# Editing a nanobody against 3-hydroxyacyl-[acyl-carrier-protein] dehydratase

The target, a dehydratase from Aureispira (possibly one domain of it): MLQGDFFSLTQQNITENTIDSQISLMVDHSIYQGHFPQQPVVPGVCMMQILAELTTEALGKKVRLKKAQQVKFLIPIVPQKNPDLQVKIKYATNDNGTLKITGSIHSEELTFFKFKGTLA

The starting nanobody: EVQLVESGGGLVRAGGSLRLSCAASLRNESDIIQAMGWFRQDPGKEREFVAAIFWGSGYTSYPDSVKGRFTISKDNARNAVYLQMNNLKPEDTAVYYCAVEVVDLVPLKPSVYWGQGTQVTVSS

Computed backbone of the complex, before any changes:
Amino acid sequence: MLQGDFFSLTQQNITENTIDSQISLMVDHSIYQGHFPQQPVVPGVCMMQILAELTTEALGKKVRLKKAQQVKFLIPIVPQKNPDLQVKIKYATNDNGTLKITGSIHSEELTFFKFKGTLA
Amino acid sequence: EVQLVESGGGLVRAGGSLRLSCAASLRNESDIIQAMGWFRQDPGKEREFVAAIFWGSGYTSYPDSVKGRFTISKDNARNAVYLQMNNLKPEDTAVYYCAVEVVDLVPLKPSVYWGQGTQVTVSS
């Protein structure tokens, strides 16, 4: 679980099928001392896990990533430069009860990450 | 199994150039490349970072020791990266390893895979 360790949730609003969250990164987290690449950037697994955790928080039910239809790592997130992030998730329930989501992580005008996939 | 096939190493005089190539074979469609890159290692020393390229954005990263001399590039269709090494110095002599960071989705985790290495020797 990344919330409370890797990031903190500072604000979350749900409007229709859109979850808007504001988060703050723990910029001194030991995960940034990883070997590859040799830069302190948010790992891709963490960006995807953040989407799953924020969806779980907003909907009050535990969901996990099951499929990735589209994953775009647009700009590396350097925690010291962009510790405060905005996460937008749009969701819809499939006929089989799973959730199809479109997620993005951004700061002001920069978009760092885009995702389209399925949670269940 | 993720496999990396490196090529392009060899012997070159100081001031010369070499181009390394590396192609990744992924296990399945759920494997997502986050980044690929190159590391190098002399016998008895720790592996040194040389270059990385982020798969989506094309952002590149280099240490000061090679900045301006080495250029990493990618070919998304082939899942391949290339390292153009210019103005080579004897200090660049090493075994060069290709690496790929793959994001596994189920379970969600990162994995780094390494090639077997290709020798680069720069003679005075």

The target site combines a loop from His35 to Pro43, a helix beginning at Gly44, strand residues including Leu65 and Val71 to Phe73, and a loop from Leu74 to Pro76. The binder's CDR1 and CDR2 approach Phe73, its framework meets Phe36 and Gln38, and CDR3 lies across the helix.

All structures and changes in binding described here are computed, not measured. Each variant is compared with the parent, the best design so far. Numbering is sequential along each chain. Edited residues belong to the binder, and the residues they contact belong to the target.

## Q34I, F54W and L108F

Gln34 hydrogen-bonds to the Gly44 backbone and touches Phe73. Phe54 meets Pro37, Val41 and Pro76, while Leu108 covers Val45, Met48, Gln49 and Leu65. How do these three hydrophobic replacements fare?

Result: The calculation disfavors the variant. It has no reliable pose, so contacts cannot explain the loss.

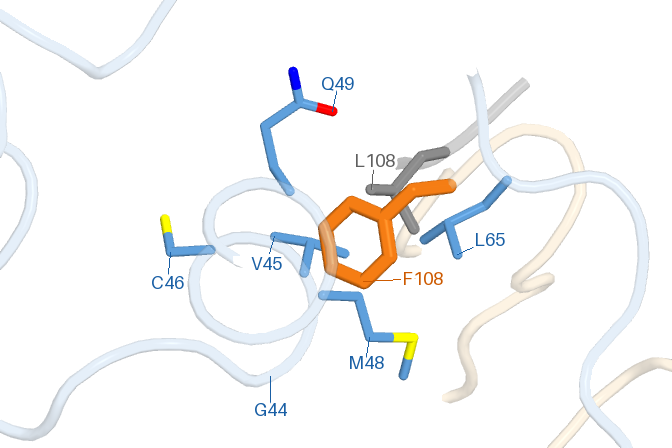
L108F, laid onto the parent's pose near Val45, Met48 and Leu65, with the old side chain gray, the new one orange and target residues blue. The close-ups each come from a single predicted structure, whose polar contacts are dashed; a bond that most other predictions lack is treated as absent in the text.

## F54W, G56D and E101L

Phe54 sits against Pro37, Val41 and Pro76, Gly56 grazes Phe73, and Glu101 in CDR3 rests on Phe36. What follows from enlarging the first two and removing the charge of the third?

Result: This variant is favored and becomes the parent. Trp54 meets Val41, Phe73 and Pro76, and Leu101 touches His35. Asp56 lies against Lys72 and bonds to the Phe73 backbone, while binder Ser57 switches its backbone partner from Phe73 to Leu74. A broader ring and an acid beside a lysine may both help, though no edit is isolated.

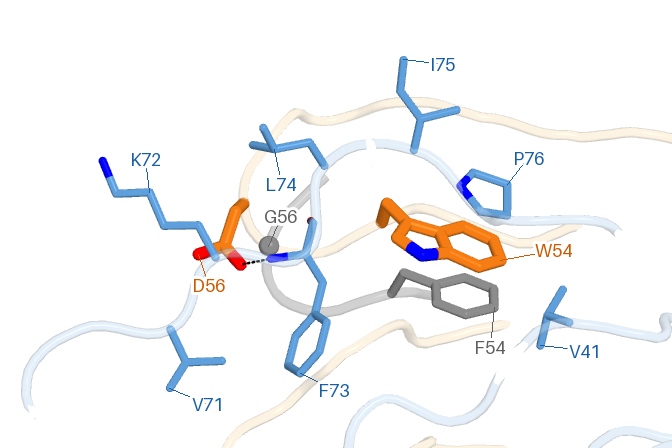
F54W and G56D with target Val41, Lys72, Phe73 and Pro76.

## Q34I, L101D and L108F

Gln34 now bonds to the Val42 and Gly44 backbone and touches Phe73. Leu101 contacts His35, and Leu108 contacts Val45 and Leu65. What does the calculation make of these edits?

Result: They are disfavored, and the pose shifts. Ile34 keeps Phe73 but loses the hydrogen bonds. Asp101 bonds to His35, and Phe108 meets Met48 and Leu65. Elsewhere, binder Ile32 leaves Phe73 and Asp56 leaves Lys72, losses that may outweigh the new contacts.

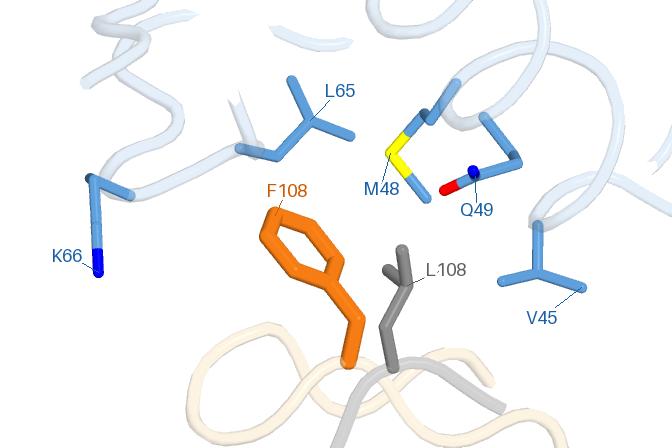
L108F with target Val45, Met48 and Leu65.

## L101Y, V103D and L105E

In CDR3, Leu101 touches His35, Val103 lies on Gly44, Val45 and Phe73, and Leu105 meets Met48 and Ala68. How does a more polar loop compare?

Result: The calculation strongly disfavors it and finds no dependable pose. Placing two acids against a largely nonpolar surface is a plausible cause, since charges are costly to take out of water.

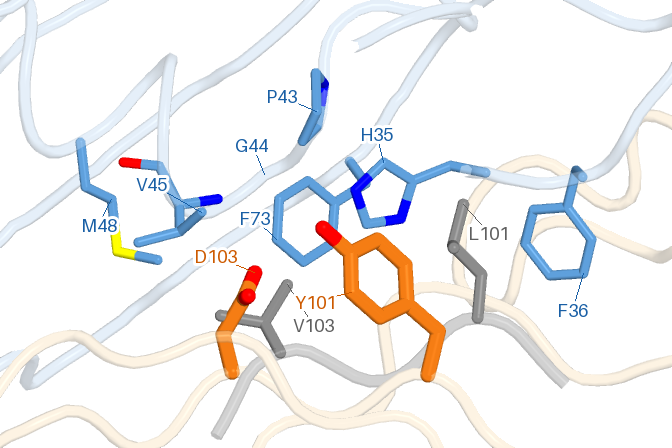
V103D and L101Y with target His35, Gly44, Val45 and Phe73.

## Y59L, S61T and L105F

In CDR2, Tyr59 rests on Ile75 and Pro76, and Ser61 brushes Gln39. Leu105 contacts Met48 and Ala68. What happens when one ring is removed and another added?

Result: The variant is disfavored. Leu59 keeps only Pro76, Thr61 still brushes Gln39, and Phe105 merely skims Val45. Binder Leu108 gains target Leu2 and Phe6, but Pro110 leaves Val45, suggesting that CDR3 settles into a less suitable position.

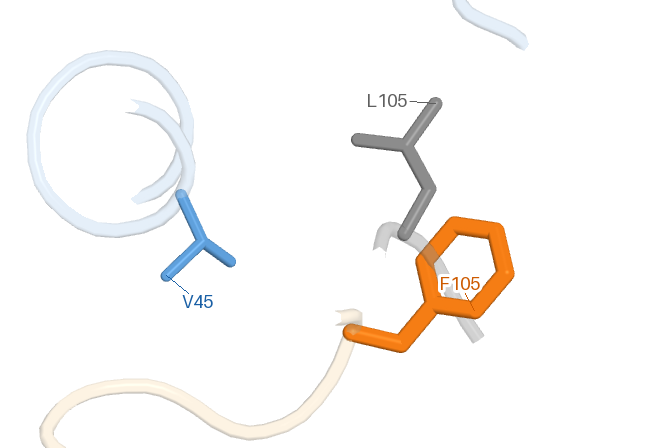
L105F near target Val45, with the parent laid onto the new pose.

## L108P and P110Y

Leu108 contacts Val45 and Leu65, and Pro110 also sits on Val45. What is the effect of moving the proline and adding a tyrosine?

Result: The pair is disfavored by the calculation. Tyr110 reaches target Ile31, His35, Pro43 and Val45, but Pro108 hardly meets Val45 or Leu65. Weaker packing at 108, or proline's restriction of the backbone, may cancel any gain.

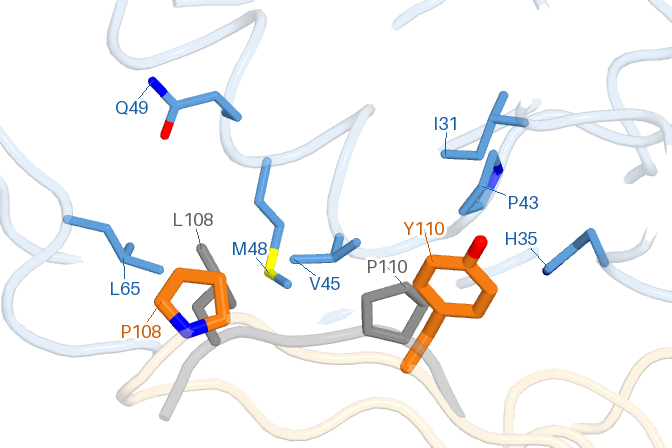
P110Y and L108P with target His35, Pro43, Val45 and Leu65.

## W54Y and D56M

Trp54 meets Val41, Phe73 and Pro76. Asp56 touches Lys72 and bonds to the Phe73 backbone. How do a smaller ring and an uncharged chain perform?

Result: They are strongly disfavored, and the binder moves. Tyr54 bonds to Gln39 and retains only Val41 of the old partners. Met56 lies on Gly44 and Phe73 without the backbone bond, and binder Ile32 leaves Val71 and Phe73. The original pair probably helps hold the binder along this strand.

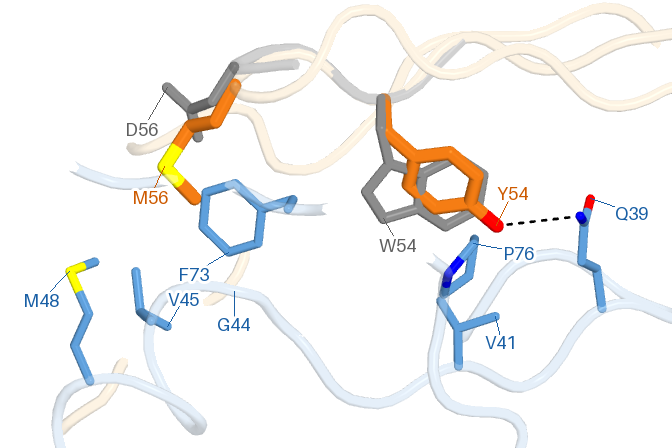
W54Y and D56M with target Gln39, Val41, Gly44 and Phe73, the parent laid onto the new pose.

## D31L, L101G and P110N

Asp31 in CDR1 has no stable partner, Leu101 touches His35, and Pro110 touches Val45. Where do these edits leave the design?

Result: The calculation is indifferent, so the parent stays. Leu31 has no stable partner either, and Gly101 only grazes Phe36. Asn110 adds a bond to the Val45 backbone, while binder Gln34 loses its bond to Val42 and Trp54 leaves Val41. Gains and losses may balance.

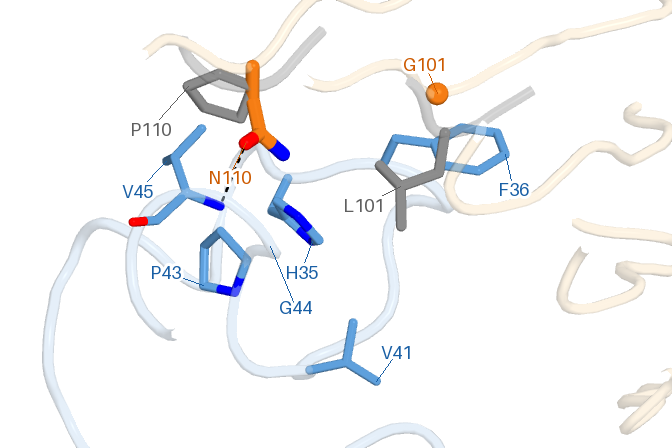
P110N and L101G with target His35, Phe36 and Val45.

## Y59W, L101S and L108F

Tyr59 contacts Ile75 and Pro76, Leu101 contacts His35, and Leu108 contacts Val45 and Leu65. What do two larger side chains and one smaller one achieve?

Result: Predicted binding is essentially unchanged, and the parent is kept. Trp59 holds only Pro76, Ser101 bonds to His35 and touches Phe36, and Phe108 skims Val45 and Gln49. With glycine and serine both appearing in neutral variants, position 101 seems not to require bulk.

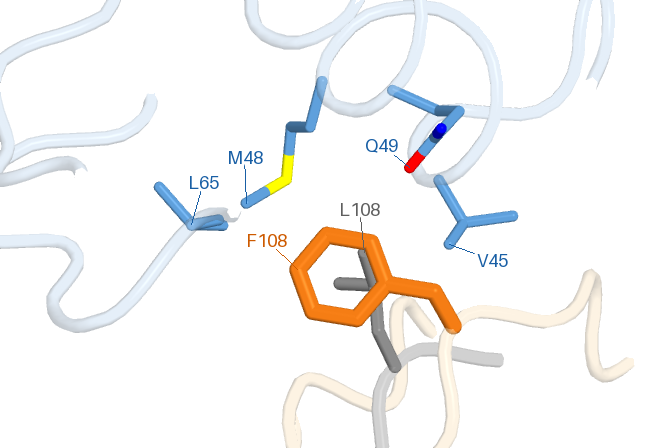
L108F with target Val45, Gln49 and Leu65.

## Q34M and P110D

Gln34 touches Phe73 and bonds to the Val42 and Gly44 backbone, while Pro110 rests on Val45. What comes of removing one polar group and introducing another?

Result: The calculation strongly favors this variant, the new parent. Met34 keeps Phe73 without the hydrogen bonds. Asp110 contacts His35, Pro43 and Val45 and bonds to the Gly44 and Val45 backbone. A helix begins with unpaired backbone NH groups that suit a carboxylate, so Asp110 plausibly caps it, although Met34 may share the credit.

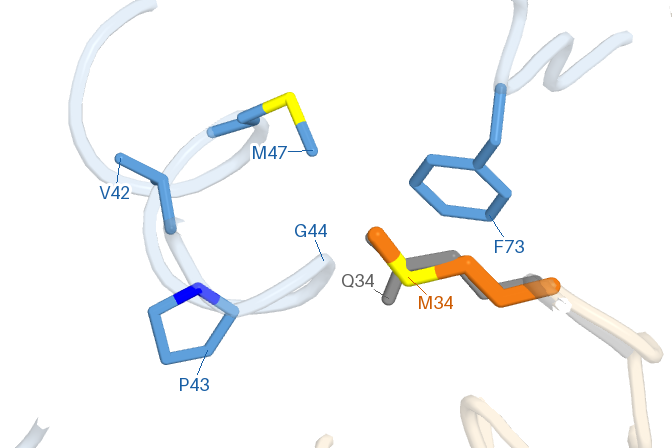
Q34M with target Val42, Gly44 and Phe73.

## M34V and D110S

Met34 lies against Phe73. Asp110 touches His35, Pro43 and Val45 and bonds to the Gly44 and Val45 backbone. How do shorter side chains compare?

Result: Shortening both is disfavored. Val34 still touches Phe73, but Ser110 makes only glancing contact with Gly44 and Val45. The missing hydrogen bonds fit the idea that the helix cap matters.

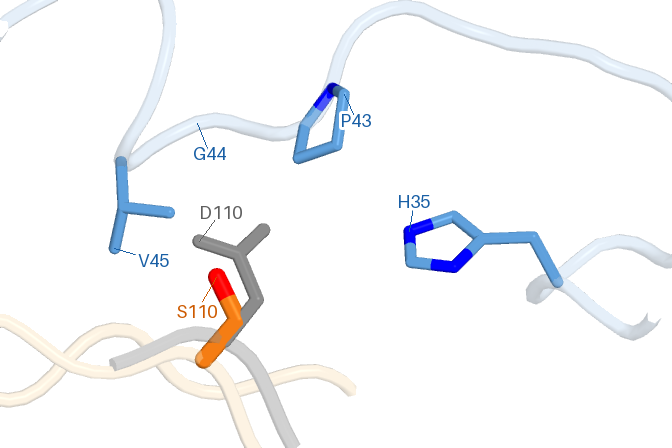
D110S with target His35, Pro43, Gly44 and Val45.

## M34L, D56A and V112Q

Met34 contacts Phe73, Asp56 touches Lys72 and bonds to the Phe73 backbone, and Val112 in CDR3 rests on Phe36. How is this combination judged?

Result: It is strongly disfavored. Leu34 keeps Phe73, and Ala56 keeps Lys72 but loses the bond. Gln112 only brushes the target loop from Gly34 to Pro37. The lost acid and the looser hold on Phe36 are both likely costs.

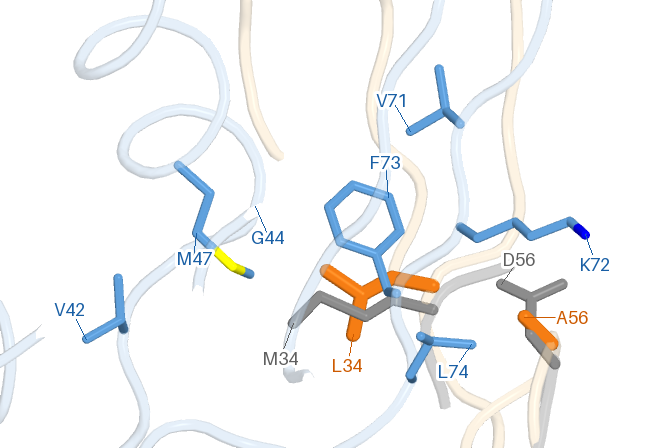
D56A and M34L with target Gly44, Lys72 and Phe73.

## D31L, S61T and L108F

Asp31 lacks a stable partner, Ser61 brushes Gln39, and Leu108 now covers Val45, Met48 and Leu65. What do these edits do in the current parent?

Result: The variant is favored by the calculation and is carried forward. Leu31 and Thr61 add no contacts, Phe108 covers the same residues, and binder Leu105 leaves Ala68. The contacts do not explain the gain. The ring may fill this patch better, but L108F also appears in neutral and disfavored variants, so any benefit would depend on context.

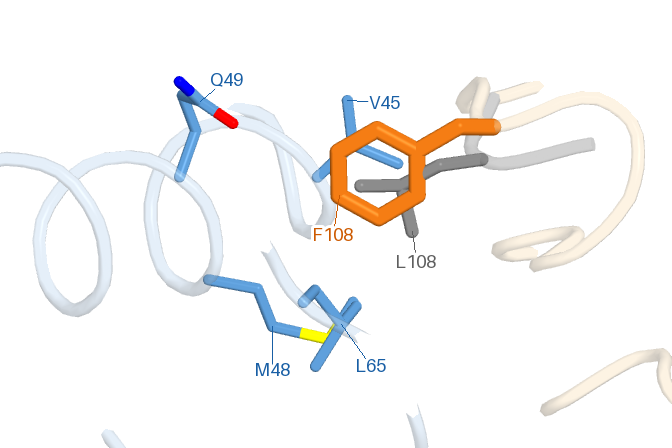
L108F with target Val45, Met48 and Leu65.

## V103S, F108G and S111T

Val103 touches Gly44 and Phe73, Phe108 covers Val45, Met48 and Leu65, and Ser111 has no stable partner. How does this reshaped CDR3 fare?

Result: The calculation disfavors it. Ser103 keeps only Phe73, Gly108 scarcely reaches Val45, and Thr111 makes no lasting contact. Binder framework residues Arg47 and Phe49 also lose their backbone bonds to Gln38. Uncovering the hydrophobic patch probably contributes.

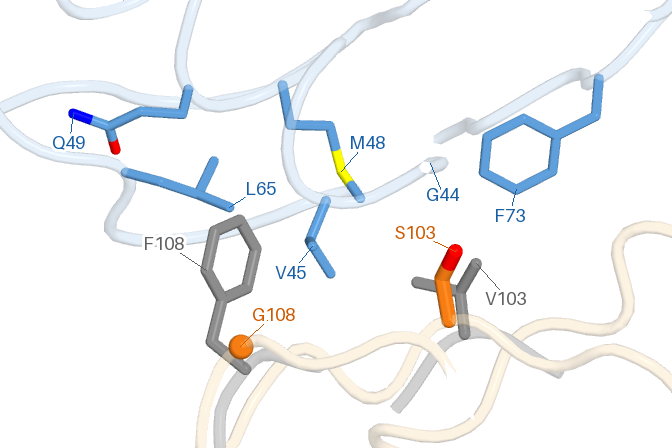
V103S and F108G with target Gly44, Val45, Met48, Leu65 and Phe73.

## D56E, Y59R and D104A

Asp56 touches Lys72 and bonds to the Phe73 backbone, Tyr59 rests on Ile75 and Pro76, and Asp104 grazes Val45. What follows from rearranging the charges?

Result: This set is strongly disfavored. Arg59 and Ala104 keep the old contacts, but Glu56 moves to Leu74, giving up Lys72 and the bond. Binder Trp54 also leaves Phe73. Negative charge alone seems insufficient at 56, where aspartate's shorter reach may matter.

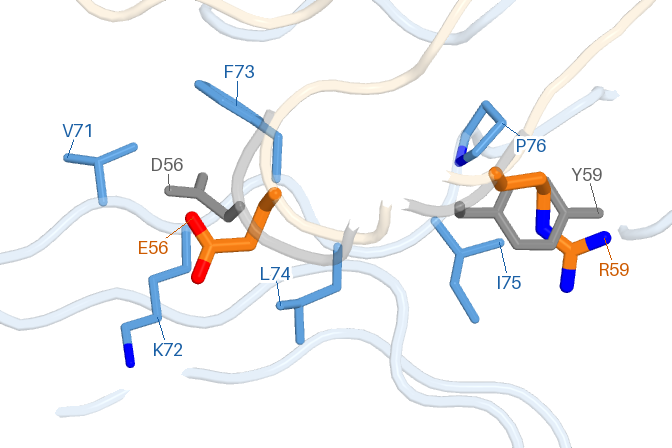
D56E and Y59R with target Lys72, Phe73, Leu74, Ile75 and Pro76.

## W54V and K109Y

Trp54 now lies on Phe73, Leu74 and Pro76, while Lys109 brushes Val45. What happens when CDR2 loses a ring and CDR3 gains one?

Result: The calculation strongly disfavors the exchange. Both new residues keep the old partners, though binder Ile32 leaves Phe73. Valine presumably covers much less surface than tryptophan, but a cost from Tyr109 cannot be excluded.

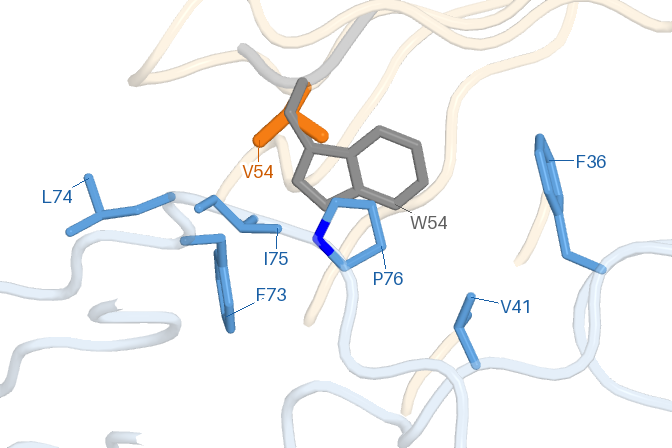
W54V with target Phe73, Leu74 and Pro76.

## I32P, F108T and S111A

Ile32 in CDR1 contacts Val71 and Phe73, Phe108 covers Val45, Met48 and Leu65, and Ser111 has no stable partner. How do three smaller residues perform?

Result: They are strongly disfavored. Pro32 just grazes Phe73, Thr108 retains only Val45, and Ala111 gains nothing. Thinning two hydrophobic contacts at once is the likely reason.

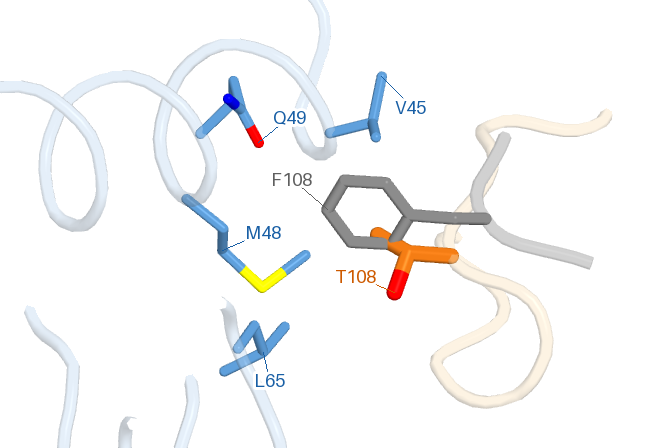
F108T with target Val45, Met48 and Leu65.

## What this target wants from a binder

The best design carries D31L, Q34M, F54W, G56D, S61T, E101L, L108F and P110D. The calculation strongly favors it over the start and models its interface with confidence.

Its sequence: EVQLVESGGGLVRAGGSLRLSCAASLRNESLIIMAMGWFRQDPGKEREFVAAIWWDSGYTTYPDSVKGRFTISKDNARNAVYLQMNNLKPEDTAVYYCAVLVVDLVPFKDSVYWGQGTQVTVSS

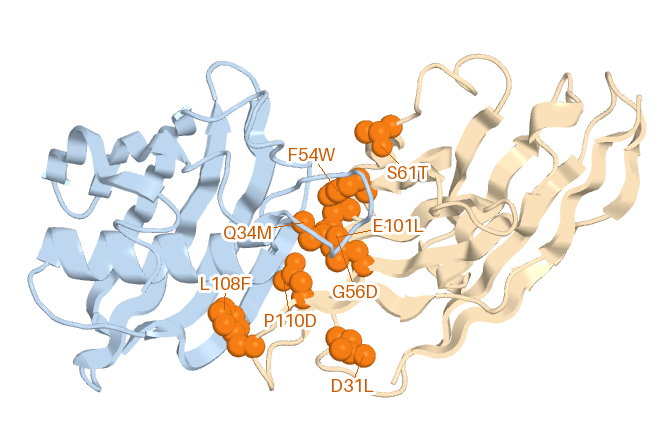
The final complex, with the target pale blue, the binder pale orange and side chains that differ from the start as orange spheres.

Because the edits come in groups, each preference is an inference. The predictions favor hydrophobic cover around target Phe73, supplied by binder Ile32, Met34, Val103 and the large ring of Trp54, with Tyr59 nearby on Ile75 and Pro76. They also favor a bulky nonpolar residue at binder position 108, over target Val45, Met48 and Leu65. Binder Phe39, Leu101 and Val112 meet target Phe36, although 101 appears to tolerate small residues.

The favored polar anchors are two binder aspartates that bond to target backbone: Asp56 at Phe73, beside Lys72, and Asp110 at the start of the Gly44 helix.

The predictions argue against replacing either aspartate, shrinking binder positions 54 or 108, putting proline at 32 or 108, and placing acids at 103 and 105, which face nonpolar surface.